The target is a C4-type zinc ribbon domain-containing protein from Verrucomicrobiota.

Target sequence: MIEALQNLLTLQGLEFGDSKGQAVEKEAAQLRGQIPSPVLAHYDRLRARGKKGLVPVRNQVCSGCHMSVPIGIVTVLMRSEEVQLCENCGRYLYLPETATPPPEPAAAAPAPPAKPRKRKSMAHAA

Starting binder: GPREFKYYSEDGIYIEGVMEGDRIYLLVAPRKDYPNKRSAIFEYVDGELVARYRSEEISEELVEENRRIARDFIKWLLSQ

The two are predicted to dock like this:
């Protein structure tokens, strides 16, 4: 995740969190100085409406508006080279902690059972 | 610019792809897994599908099935 979004995520935690006081306000002001002005301005527009301006993509879904995120945006996020916006709600997107791909064995919580399916998918693509 | 596409099969499979230059990525998921809860994204590299991202709920067995589907789909796609 690029440094600007790391700073924005920290700032958002302070500004939407329960912590209050001069130390919190000073830290937020310092972080605001470390975020590009266009990014911060857009974040502030959403914050003025009570909305988080930076949200994770989980299961190909924007966690802010719950709409699917196009694969082209997800692949850019995987490369960590540019800020990206959700096309539906306009929030900044990030991929949650991505230290390594999940292990080969399935360690995640059980998914709902998938129904058996036929193996004729190519006939429809034409 | 990149070319994105979507494909829905009669078998209940959803495929979403992007082609950008020589890069091809395919998302494969069961169609009824809204919002893509058991999906994987593969990059096509030298004839192989490399898993680059997978949802938290997907089993390894389903990833391998999705890889097989992606391989069949990309053979069809490239034969057009």
């Amino acid at each position: 995740m690029i440094e600007a979004l790391q700073n924005l995520l920290t700032l958002q935690g302070l500004e939407f969190g329960d912590s209050k006081g001069q130390a919190v306000e000073k830290e937020a002001a310092q972080l605001r100085g470390q975020i590009p002005s266009p990014v911060l301005a857009h974040y502030d527009r959403l914050r003025a409406r009570g909305k988080k301006g930076l949200v994770p993509v989980r299961n190909q879904v924007c966690s802010g508006c719950h709409m699917s995120v196009p694969i082209g945006i997800v692949t850019v996020l995987m490369r960590s080279e540019e800020v990206q916006l959700c096309e539906n709600c306009g929030r900044y997107l990030y991929l949650p902690e991505t230290a390594t791909p999940p292990p080969e064995p399935a360690a995640a919580a059980p998914a709902p059972p998938a129904k058996p399916r036929k193996r004729k998918s190519m006939a429809h693509a034409a | 610019g990149p070319r994105e596409f979507k494909y829905y099969s009669e078998d209940g499979i959803y495929i979403e792809g992007v082609m950008e230059g020589d890069r091809i990525y395919l998302l494969v998921a069961p169609r009824k897994d809204y919002p893509n809860k058991r999906s994987a994204i593969f990059e096509y590299v030298d004839g192989e599908l490399v898993a680059r991202y997978r949802s938290e709920e997907i089993s390894e067995e389903l990833v391998e099935e999705n890889r097989r589907i992606a391989r069949d789909f990309i053979k069809w796609l490239l034969s057009q």

All structures and binding outcomes here are computer predictions, not measurements.

Q: What follows from mutating N to H at position 66 and R to T at position 71, in the binder's helix?

A: Predicted affinity increases. Neither position holds a steady target contact before or after, so the effect seems indirect. The binder shifts, bringing its Y34 against target Q60 and S68 and moving its E64 away from the like-charged target E104. Neither mutation can be credited alone. This design becomes the reference, the best so far, on which the next is built.

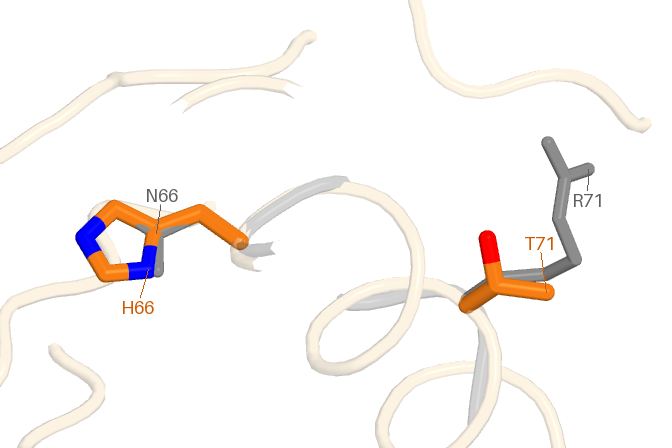
Positions 66 and 71 (N to H, R to T), with old side chains gray, new ones orange and no target residues, otherwise blue, near enough to draw. Dashes in these pictures mark polar contacts in a single prediction; the text counts only contacts that most of the models share.

Q: What does Y to R at position 53, on the fifth strand, do?

A: The design is a far better predicted binder and becomes the reference. Tyrosine hydrogen-bonds to the backbone of target N59 and rests against E97. In a shifted pose, arginine bonds to the target's V57 backbone and forms a salt bridge with E97, probably a better match for that acidic residue.

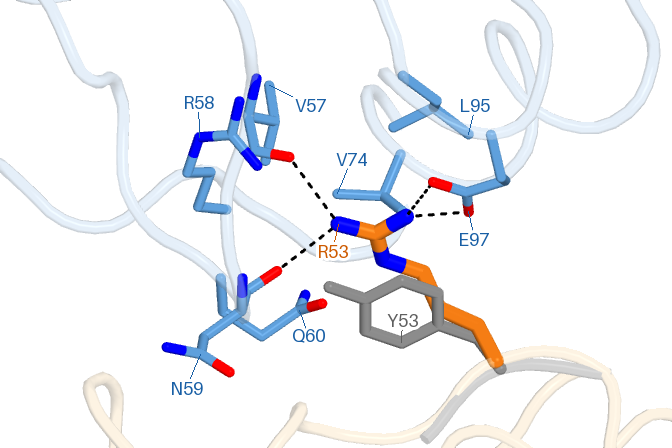
Y to R at position 53, with target V57, N59 and E97.

Q: How do E to Y at position 16 and E to N at position 20, both on the second strand, fare?

A: Predicted affinity decreases sharply. In the reference, E16 lies against target I71 and hydrogen-bonds to its backbone, while E20 forms a salt bridge with target R79. With both acids gone, the binder cannot be placed reliably, and either loss could be responsible.

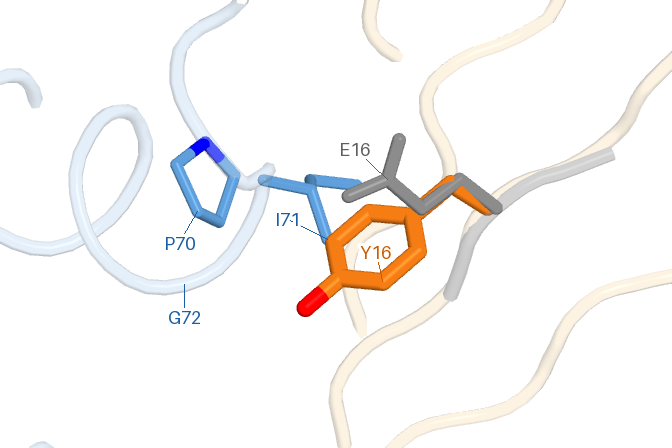
E to Y at position 16, with target P70, I71 and G72.

Q: What about R to F at position 52, on the fifth strand, with E to Q at position 56, in the following loop?

A: This is a much poorer predicted binder, and it docks differently. R52 leans on target M78, whereas phenylalanine meets A99 and P102. E56 has a salt bridge with target R58 and a backbone hydrogen bond to N59, but neutral glutamine only grazes them. The lost charge pair may matter, though it is not tested alone.

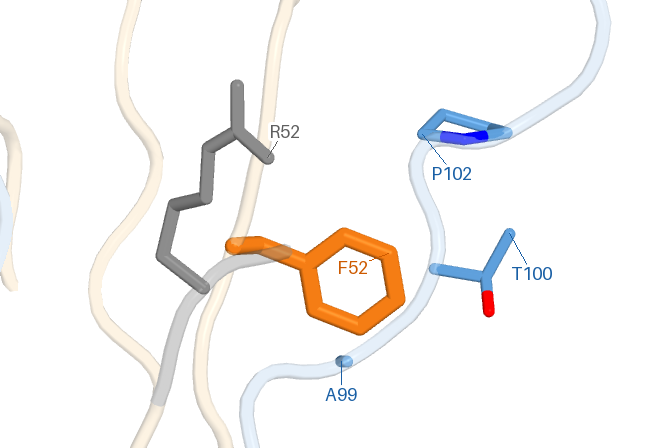
R to F at position 52, with target A99, T100 and P102.

Q: Suppose I to S at position 41, on the fourth strand, accompanies R to Y at position 53?

A: Predicted affinity decreases steeply, and no dependable pose emerges. Restoring tyrosine gives up the salt bridge to target E97. Earlier designs dock with Y53, so shrinking I41, which brushes target Q60, I71 and V74, may add to the damage.

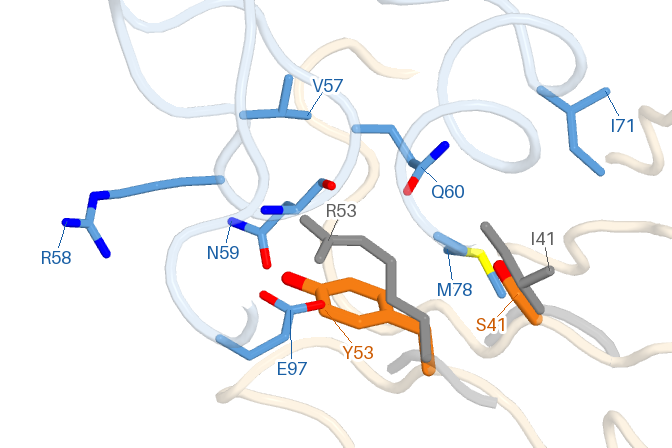
I to S at position 41 and R to Y at position 53, with target V57, Q60, I71 and E97.

Q: What is the effect of Y to L at position 34, in a binder loop?

A: Predicted affinity is essentially unchanged, and the reference stays. Tyrosine only skims target Q60 and S68, and leucine skims S68, suggesting that the ring contributes little.

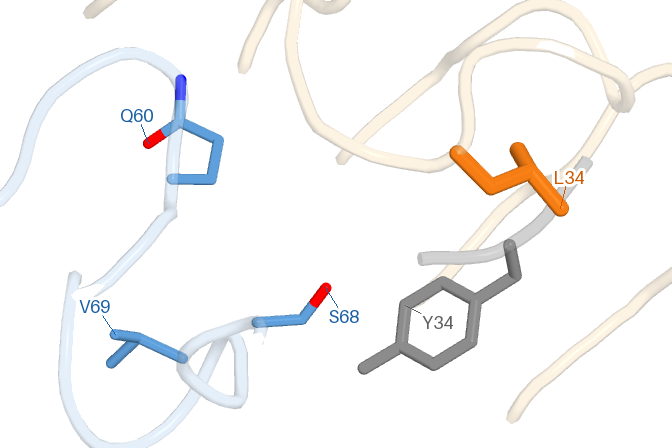
Y to L at position 34, with target Q60, S68 and V69.

Q: What comes of E to V at position 16 with R to Q at position 23, on the third strand?

A: The result is a far poorer predicted binder with no reliable placement. Valine cannot make glutamate's hydrogen bond to the target's I71 backbone. Glutamine removes a positive charge beside target R79, but R23 also rests against that residue. The two effects cannot be separated.

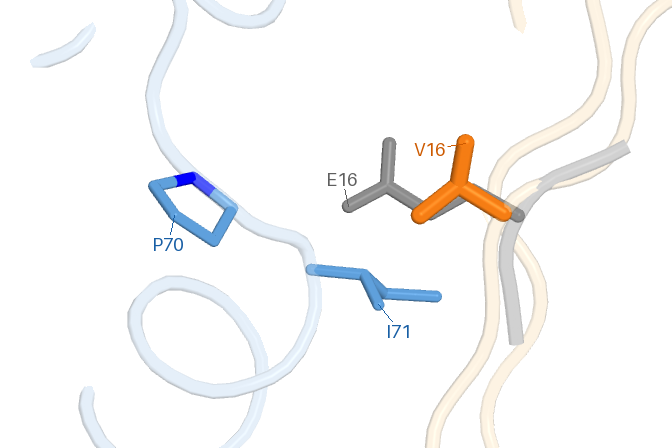
E to V at position 16, with target P70 and I71.

Q: How does the third strand take Y to S at position 25 and L to N at position 27?

A: Predicted affinity decreases greatly, leaving the pose uncertain. In the reference, Y25 covers target T75 and M78, and L27 touches Q60. Small polar replacements probably strip away nonpolar surface that the strand needs.

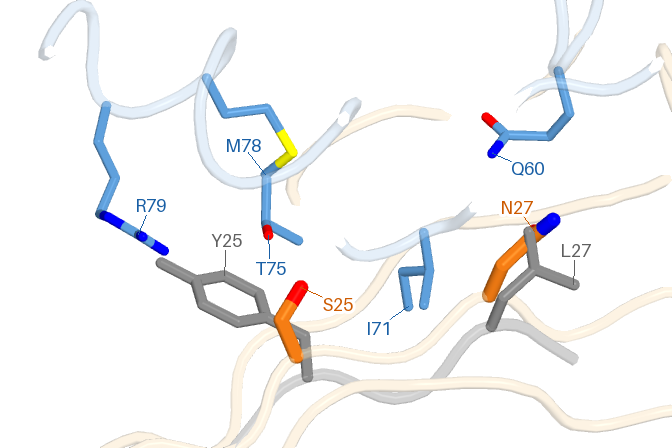
Y to S at position 25 and L to N at position 27, with target Q60, T75 and M78.

Q: And V to I at position 18, on the second strand?

A: This is a better predicted binder, and the new reference. Valine touches target I71 and G72, isoleucine only I71. The extra carbon may fit that hydrophobic neighbor more snugly, but the contacts alone do not explain the gain.

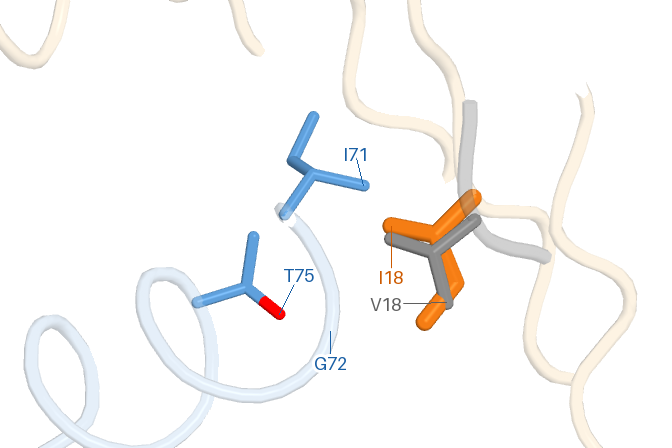
V to I at position 18, with target I71, G72 and T75.

Q: What happens with E to M at position 16 and E to H at position 20?

A: Predicted affinity decreases by a wide margin, and the binder finds no convincing position. Methionine cannot reproduce the hydrogen bond to target I71, and histidine lacks the negative charge that pairs with target R79. Either could account for the result.

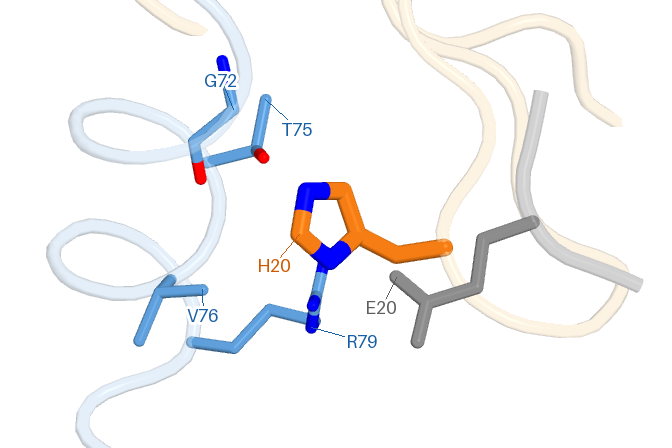
E to H at position 20, with target T75, V76 and R79.

Q: How does Y to L at position 25 fare?

A: The design is a much poorer predicted binder, with no trustworthy pose. Leucine is hydrophobic but shorter than tyrosine, so the contact with target T75 and M78 seems to need the ring's reach or flat face.

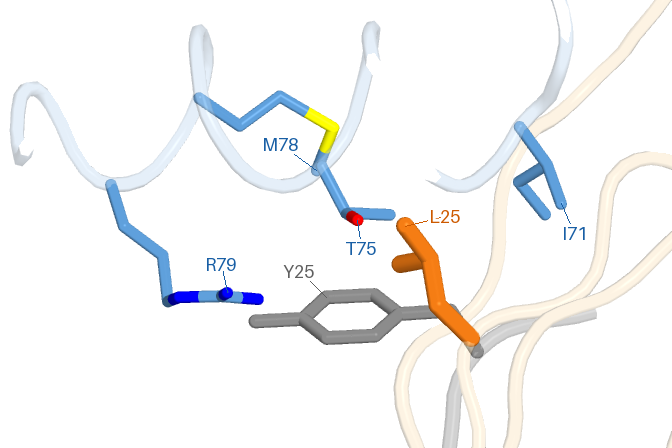
Y to L at position 25, with target I71, T75, M78 and R79.

Q: What does L to F at position 27 bring?

A: A large decrease in predicted affinity. Phenylalanine still meets target Q60, but the binder's P35 loses target V61 and S68, and its R23 loses R79. Although binder N36 gains contact with target N59, the bulkier ring may disturb the surrounding fit.

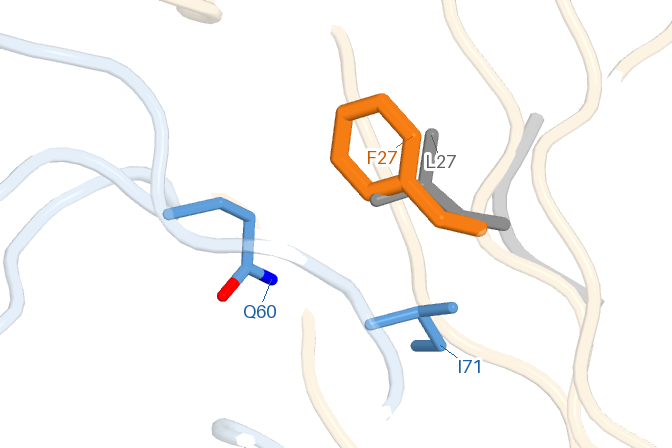
L to F at position 27, with target Q60 and I71.

Q: What about E to D at position 16?

A: It makes a far poorer predicted binder. Aspartate keeps the charge and still touches target I71, but the hydrogen bond to that backbone disappears, as does the one between binder N36 and target N59. Being one carbon shorter, it probably cannot reach.

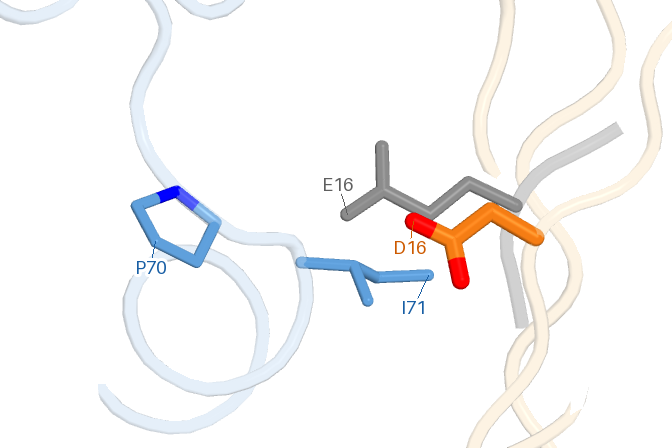
E to D at position 16, with target P70 and I71.

Q: What results from E to K at position 4, on the first strand, and S to T at position 55, in a loop?

A: Predicted affinity decreases markedly. E4 grazes target P70 and G72, while lysine makes no steady contact. Threonine sits against target N59, as serine does. Elsewhere, binder E16 loses its bond to target I71 and binder L27 leaves Q60, though which mutation causes this is unclear.

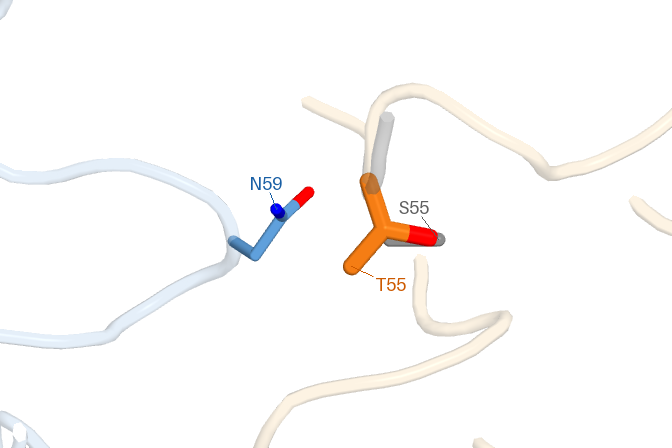
S to T at position 55, with target N59.

Q: How do E to T at position 16 and E to S at position 56 fare together?

A: They give a much poorer predicted binder that cannot be docked with confidence. Threonine is probably too short to bond to the target's I71 backbone, and serine cannot form the salt bridge with target R58. Their separate shares are unknown.

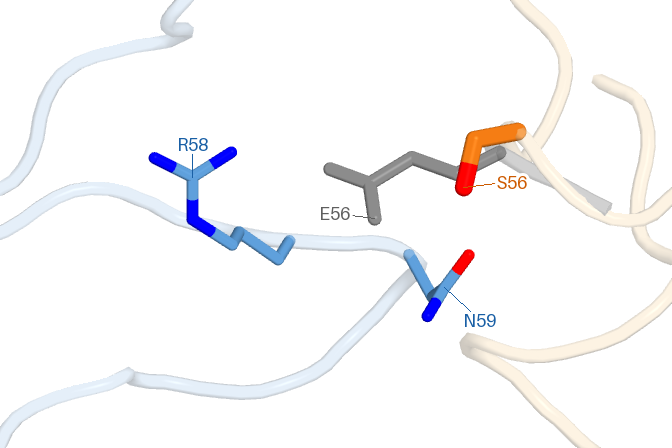
E to S at position 56, with target R58 and N59.

Q: What does E to V at position 20 do?

A: Predicted affinity decreases. The salt bridge with target R79 is lost, and valine makes no steady contact in its place. Binder P35 also leaves target V61, and binder N36 loses its bond to target N59. The charge pair likely helps seat the binder.

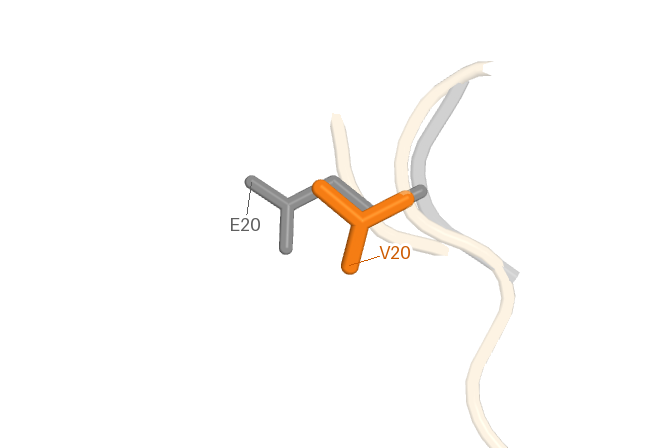
E to V at position 20, with no target residue near enough to draw.

The best design overall is a far better predicted binder than the start, with a confidently modelled interface. It carries V to I at position 18, Y to R at position 53, N to H at position 66 and R to T at position 71.

Final binder: GPREFKYYSEDGIYIEGIMEGDRIYLLVAPRKDYPNKRSAIFEYVDGELVARRRSEEISEELVEEHRRIATDFIKWLLSQ

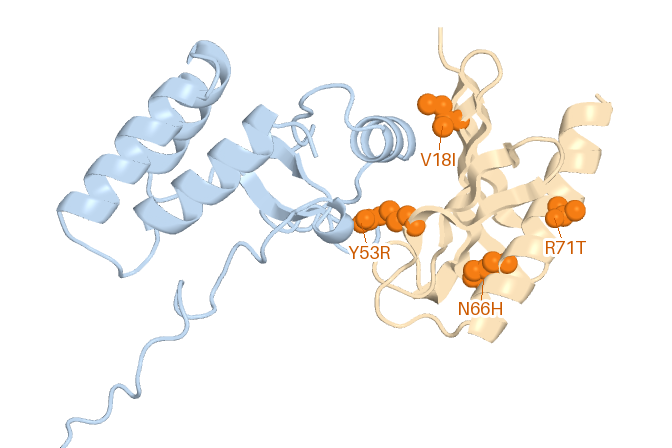
The final complex, with the target pale blue, the binder pale orange and the mutated side chains as orange spheres.

Against this target, the predictions favor a closely fitted nonpolar strand surface: isoleucine at binder position 18 against target I71, tyrosine at 25 over T75 and M78, and leucine at 27 beside Q60. Around it they favor long charged side chains: glutamate at 16 reaching the target's I71 backbone, glutamate at 20 for R79, and arginine at 53 for E97. Glutamate at 56, paired with target R58, and binder I41 and R52, beside target M78, also seem worth keeping, although they are only changed alongside other mutations. Position 34 accepts tyrosine or leucine. The predictions disfavor shortening the side chain at 16 or 25, putting a bulky ring at 27, and giving up the salt bridges.